Engineer: The target is an EB domain-containing protein from Strongyloidea, possibly just one domain of it.

Target: MTCDGGFCRCPNGLVFAGTQCSQSCPIGYIANNRGVCTRGCQGNQIEVGGECLNHAVAGQPCRVQAQCVGGSSCLRGRCACAQGTIFNGSICVYGRGWLSGSPI

Starting minibinder, 83 residues: SKKLIREIRMLKWLRKKRKYARIIKRFAKMGLYSKSQIRFLIRWARREIRKLKKYAKKFKKLRKYIKYVLRLMKKALRALIAA

Structure prediction before any mutation:
Amino acid sequence: MTCDGGFCRCPNGLVFAGTQCSQSCPIGYIANNRGVCTRGCQGNQIEVGGECLNHAVAGQPCRVQAQCVGGSSCLRGRCACAQGTIFNGSICVYGRGWLSGSPI
Amino acid sequence: SKKLIREIRMLKWLRKKRKYARIIKRFAKMGLYSKSQIRFLIRWARREIRKLKKYAKKFKKLRKYIKYVLRLMKKALRALIAA
Repeated sequence: MTCDGGFCRCPNGLVFAGTQCSQSCPIGYIANNRGVCTRGCQGNQIEVGGECLNHAVAGQPCRVQAQCVGGSSCLRGRCACAQGTIFNGSICVYGRGWLSGSPI
Repeated sequence: SKKLIREIRMLKWLRKKRKYARIIKRFAKMGLYSKSQIRFLIRWARREIRKLKKYAKKFKKLRKYIKYVLRLMKKALRALIAA
């Protein structure tokens, strides 16, 4: 591993596999844009700029729009339902249909 | 029996209102609702409070639980008004 300007990188297009430079990452790892092997994003995550961020539902924190699922959008750091919809505990649904009803 | 079916339906409805009251209070406090969503939810919550008061009188067996859900809905309404 060689360091230049405070940044360390493997030479010759090699990737850093935690302890040494090698030709490829171990199973389950993907080289990032710095040439370091990192665990690939899981099914509940999305890759943004070389980083794995968790999916988020309405009410949960977000950094980017792509994190917000279930019909929600990232608004002021939290996922929020669009106008005309409200969060039902899982996804954003149209409120008139979902909130209406009587047990009798 | 028909009486048991009505009680089961009432319990399912009450669990749903409890869930929504909690979500609405949390979202209102976090500022996650638009003005149009707040207006809609205030009208809805006031209607649900009227229903809960009526059902608390009608269903003696479930009265304690209905009153608990009523309290949660009133808290959600207060949070919506404050938002």

Where is the site?

Analyst: It spans loops, strands and a short helix in the target's C-terminal half, faced mainly by the binder's first two helices. All structures and outcomes here are computed, not measured.

Engineer: The first variant changes binder leucine 32 to valine and glutamine 37 to phenylalanine. What happens?

Analyst: Predicted affinity decreases sharply, and no reliable pose emerges. Originally, Leu32 rests against target Arg78, while Gln37 hydrogen-bonds to the backbone of target Ala82 and Thr85. Phenylalanine's ring cannot make those bonds, but either substitution could be responsible.

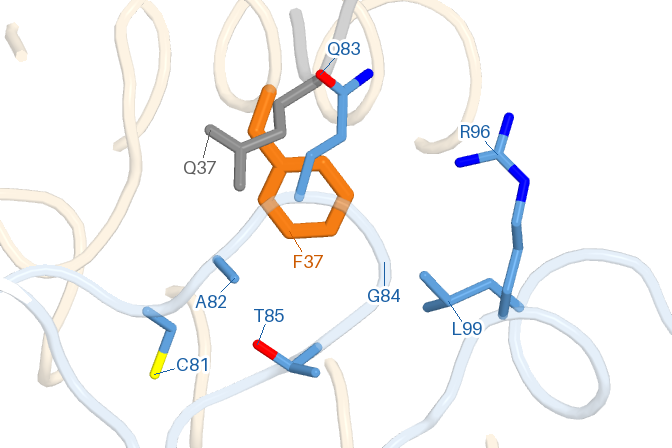
Glutamine 37 to phenylalanine near target Ala82, Gln83 and Thr85, with the old side chain gray, the new orange and target residues blue. Here and below, any dashes link polar atoms that lie close in one sampled model; the text follows the consensus of the predictions, so the two can differ.

Engineer: What about lysine 25 to tyrosine, in helix 1?

Analyst: Predicted affinity increases, making this the parent, the design that later variants build on. Neither residue touches the target consistently, so contacts don't explain the gain.

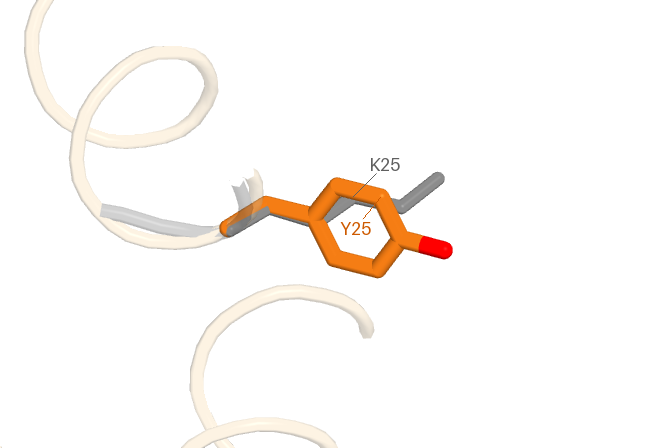
Lysine 25 to tyrosine, with no target residue close enough to draw.

Engineer: And methionine 30 to glutamine, further along that helix?

Analyst: That decreases predicted affinity. Met30 lies against target Arg78, whereas glutamine only grazes it and Gly59. Methionine's flexible, nonpolar chain probably suits arginine's hydrocarbon stem better than an amide does.

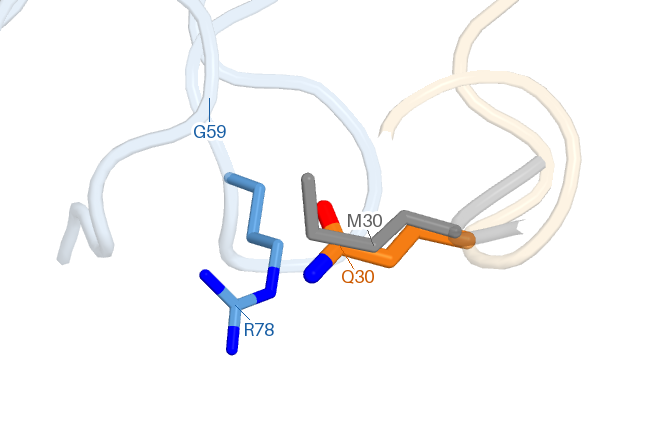
Methionine 30 to glutamine beside target Gly59 and Arg78.

Engineer: How does tryptophan 13 to tyrosine fare in helix 1?

Analyst: Predicted affinity decreases. Trp13 hydrogen-bonds to target Gly101's backbone and covers Ser102 and Pro103. Tyrosine keeps only Pro103, and binder Gln37 and Leu41 lose target Ile86. The smaller ring may cover too little in this pose.

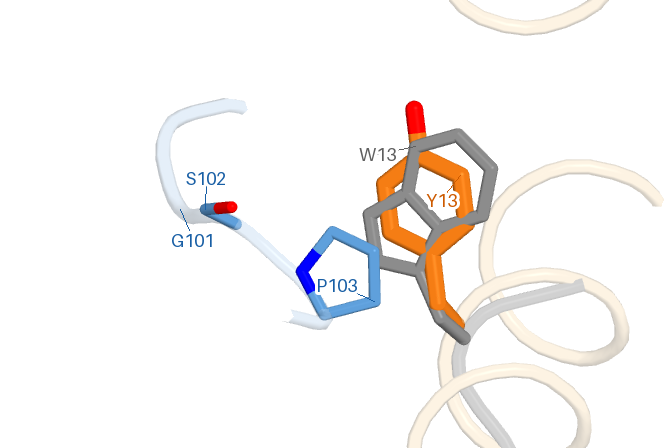
Tryptophan 13 to tyrosine beside target Gly101, Ser102 and Pro103.

Engineer: Suppose we change leucine 32 to alanine, in the loop after helix 1.

Analyst: There is a large decrease in predicted affinity. Leucine contacts target Arg78 and Ala80, but alanine meets Ala58 instead. Binder Phe27 loses target Ala58 and Gly59, and other contacts rearrange, suggesting that leucine's bulk helps seat the binder.

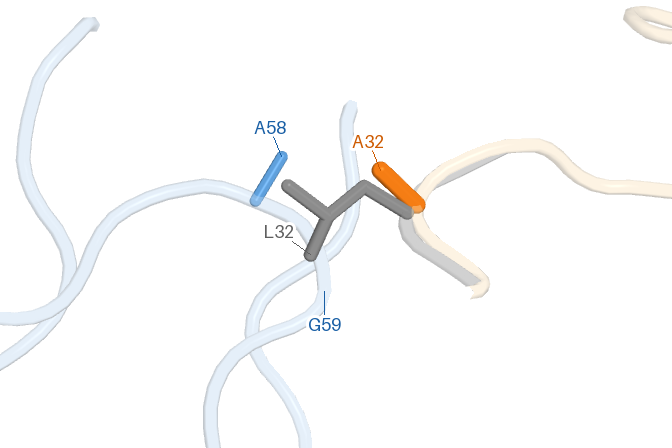
Leucine 32 to alanine near target Ala58 and Gly59, with the old binder overlaid on the new pose.

Engineer: In helix 2, what does phenylalanine 40 to asparagine do?

Analyst: It decreases predicted affinity. The ring sits against target Arg96 and Leu99, while the smaller, polar asparagine holds no lasting contact. Nearby, binder Gln37 loses its bond to target Ala82 and its contact with Ile86.

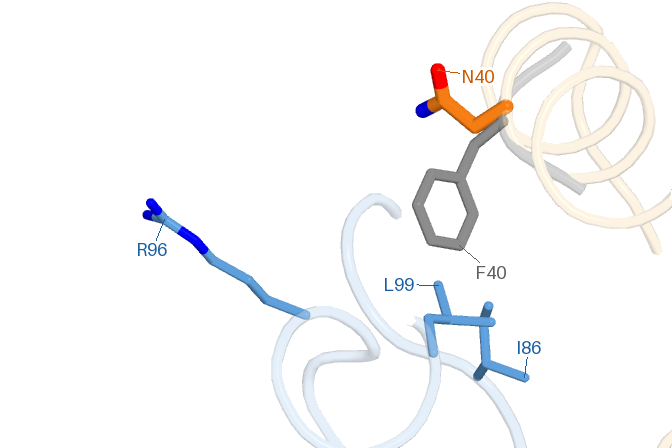
Phenylalanine 40 to asparagine near target Ile86, Arg96 and Leu99.

Engineer: Back in helix 1, lysine 17 to valine?

Analyst: Predicted affinity is about the same, so the parent stays. Lysine's hydrogen bond to target Leu99's backbone disappears, as does binder Trp13's to Gly101. New bonds from binder Lys16 to target Trp98 and binder Lys51 to target Ser102 may compensate.

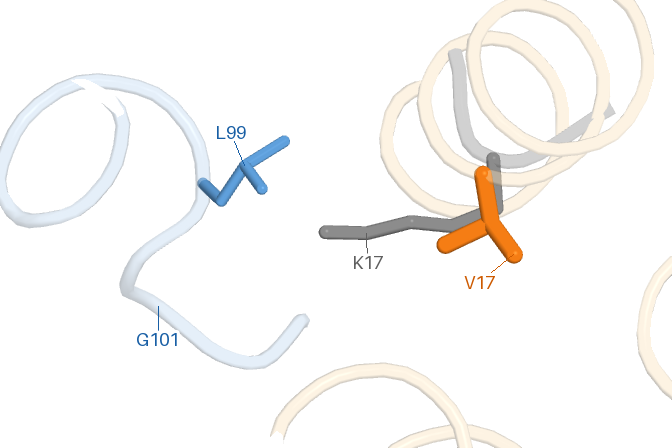
Lysine 17 to valine near target Leu99 and Gly101.

Engineer: What follows from isoleucine 23 to valine, in the same helix?

Analyst: A steep decrease in predicted affinity, with no dependable pose. Ile23 presses against target Phe87. Valine is just one carbon smaller, so a close hydrophobic fit seems important here.

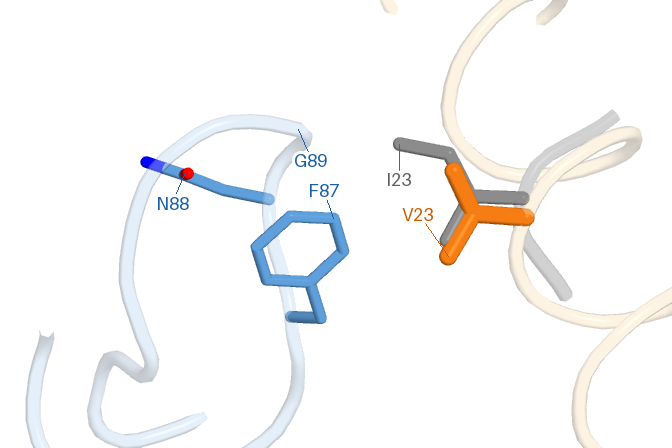
Isoleucine 23 to valine near target Phe87, Asn88 and Gly89.

Engineer: And phenylalanine 40 to glycine?

Analyst: Predicted affinity decreases. Contact with target Arg96 and Leu99 vanishes, and binder Gln37 suffers the same losses as with asparagine. Both results suggest that this patch needs a large nonpolar surface.

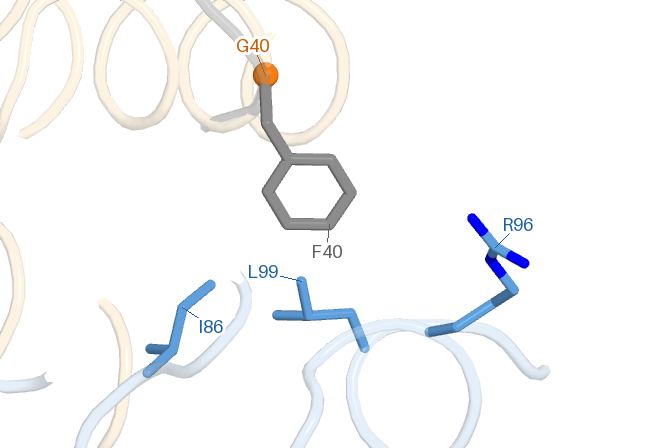
Phenylalanine 40 to glycine near target Ile86, Arg96 and Leu99.

Engineer: How about tyrosine 20 to phenylalanine, in helix 1?

Analyst: Predicted affinity barely moves, and the parent is kept. Both rings lie against target Trp98 and Leu99, and phenylalanine adds Ile86. Binder Lys17 and Lys19 lose bonds to the target backbone while Lys16 gains contact with target Trp98, so the changes may balance.

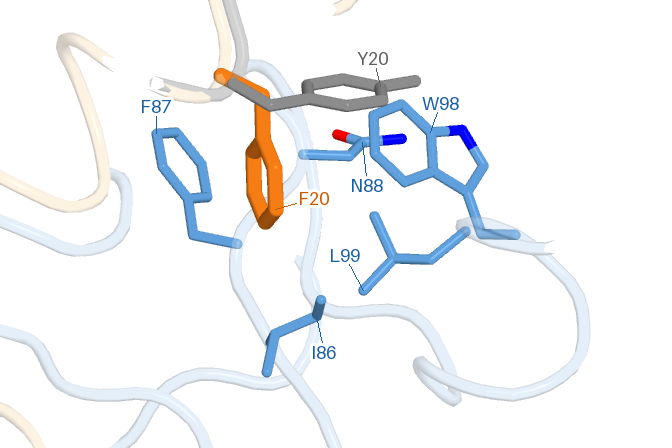
Tyrosine 20 to phenylalanine near target Ile86, Trp98 and Leu99.

Engineer: What if the binder takes arginine 46 to lysine in helix 2 and alanine 76 to valine in helix 3?

Analyst: Predicted affinity increases, and both carry forward. Neither position contacts the target steadily, before or after. Binder Lys51 gains a bond to target Ser100's backbone, while binder Lys19 loses one to Asn88. The effect looks indirect, and neither substitution can be credited alone.

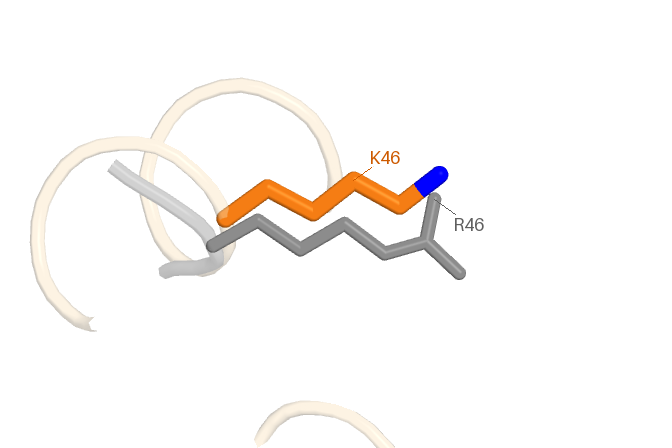
Arginine 46 to lysine, with no target residue within drawing range.

Engineer: On this parent, what does tyrosine 20 to phenylalanine give?

Analyst: This time predicted affinity decreases. The ring still meets target Trp98 and Leu99 but does not add Ile86. Binder Lys19 regains target Asn88, while binder Gln37 and Leu41 lose Ile86 and Lys51 loses Ser100. The cost of removing the hydroxyl apparently depends on the surrounding design.

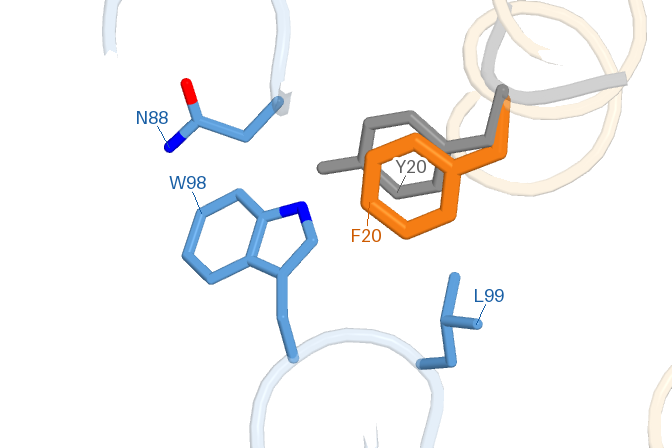
Tyrosine 20 to phenylalanine beside target Asn88, Trp98 and Leu99.

Engineer: And tyrosine 20 to glutamine?

Analyst: Predicted affinity increases, giving a new parent. Glutamine keeps contact with target Trp98 and Leu99 and hydrogen-bonds to Trp98's backbone. Binder Lys16 also bonds there, and Ile23 gains contact with target Phe87. The Ile86 and Ser100 contacts disappear here too, so their loss alone cannot explain phenylalanine's result. A slimmer side chain able to bond to backbone probably fits better.

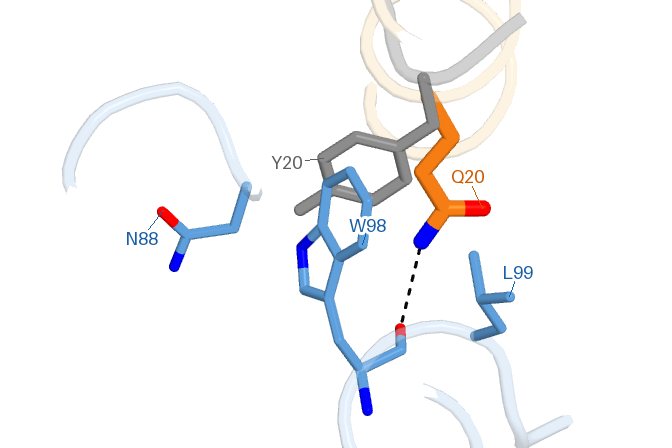
Tyrosine 20 to glutamine beside target Asn88, Trp98 and Leu99.

Engineer: What about methionine 30 to phenylalanine together with tryptophan 44 to phenylalanine?

Analyst: The pair decreases predicted affinity. Position 30 still touches target Arg78. Position 44, in helix 2, still touches target Leu99 but loses the bond to its backbone, since phenylalanine lacks tryptophan's ring NH. That is a plausible cause, though the substitutions are not separated.

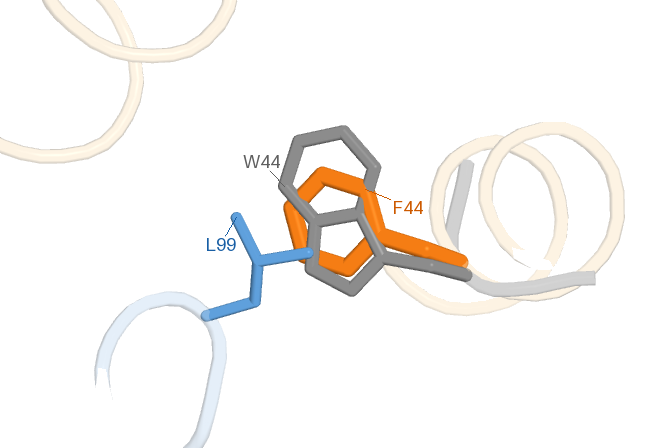
Tryptophan 44 to phenylalanine beside target Leu99.

Engineer: Arginine 47 to lysine, also in helix 2?

Analyst: Predicted affinity is essentially unchanged, and arginine stays. The charge is conserved, and neither residue has a persistent target contact.

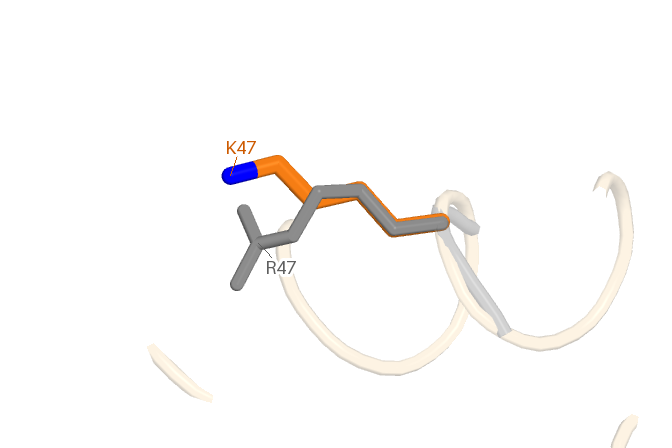
Arginine 47 to lysine, with no target residue near enough to show.

Engineer: How does isoleucine 23 to threonine do?

Analyst: Predicted affinity decreases greatly. Ile23 now contacts target Phe87, Asn88 and Trp98. Threonine keeps the two aromatics but loses Asn88, and binder Ile24 picks up target Trp98. Like valine, threonine is probably too small, and its hydroxyl may suit these rings poorly.

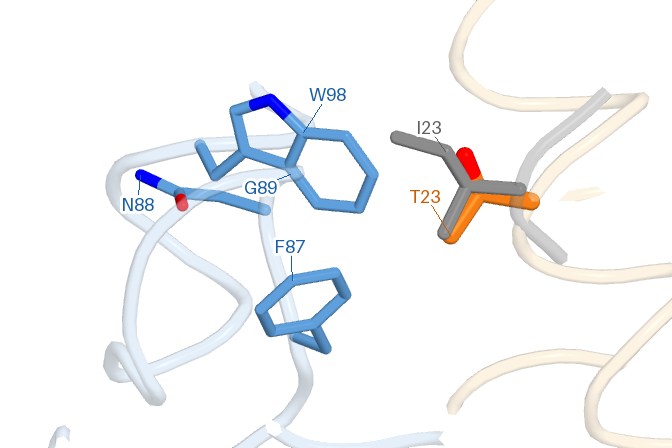
Isoleucine 23 to threonine near target Phe87, Asn88 and Trp98.

Engineer: And tyrosine 55 to phenylalanine, in helix 2?

Analyst: There is little change in predicted affinity, so tyrosine remains. Either ring covers target Pro103 and Ile104, suggesting the hydroxyl is dispensable, although binder Lys51 loses its bond to target Ser102 and binder Phe59 leaves Ile104.

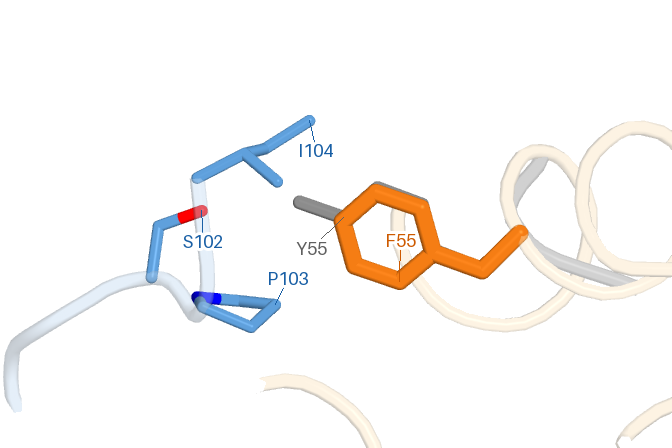
Tyrosine 55 to phenylalanine near target Ser102, Pro103 and Ile104.

Engineer: What does tryptophan 13 to tyrosine do on the current parent?

Analyst: Predicted affinity holds roughly level, and tryptophan stays. The bond to target Gly101 is lost again, but tyrosine now keeps both Ser102 and Pro103. Covering this stretch may matter more than that bond.

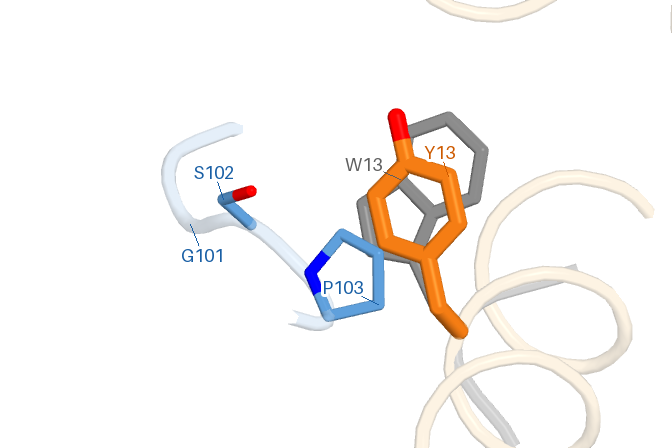
Tryptophan 13 to tyrosine near target Gly101, Ser102 and Pro103.

Engineer: Which design is best overall?

Analyst: The one combining lysine 25 to tyrosine, arginine 46 to lysine, alanine 76 to valine and tyrosine 20 to glutamine. Its predicted affinity is far above the start's, and its interface is modelled with confidence.

Final design: SKKLIREIRMLKWLRKKRKQARIIYRFAKMGLYSKSQIRFLIRWAKREIRKLKKYAKKFKKLRKYIKYVLRLMKKVLRALIAA

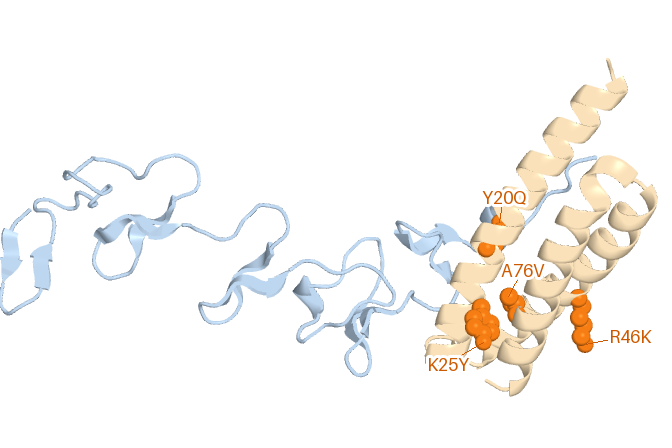
The final complex, with the target pale blue, the binder pale orange and side chains differing from the start as orange spheres.

Engineer: So what does this target want from a binder?

Analyst: The predictions favor well-fitted nonpolar side chains alongside hydrogen bonds to the target's backbone. The binder's nonpolar anchors are Ile23 against target Phe87 and Trp98, Leu32 and Met30 against Arg78, and Phe40 against Arg96 and Leu99. Binder aromatics at 13 and 55 cover the target's tail around Pro103.

Glutamine is favored at binder position 20, bonding to target Trp98. Binder Gln37 and Trp44, bonding to target Thr85 and Leu99, seem worth keeping, though they change only in paired substitutions.

The predictions argue against shrinking binder positions 23, 32 or 40, or placing polar residues at 23, 30 or 40. Positions without target contact can still matter, and a substitution tolerated in one parent may lower predicted affinity in another.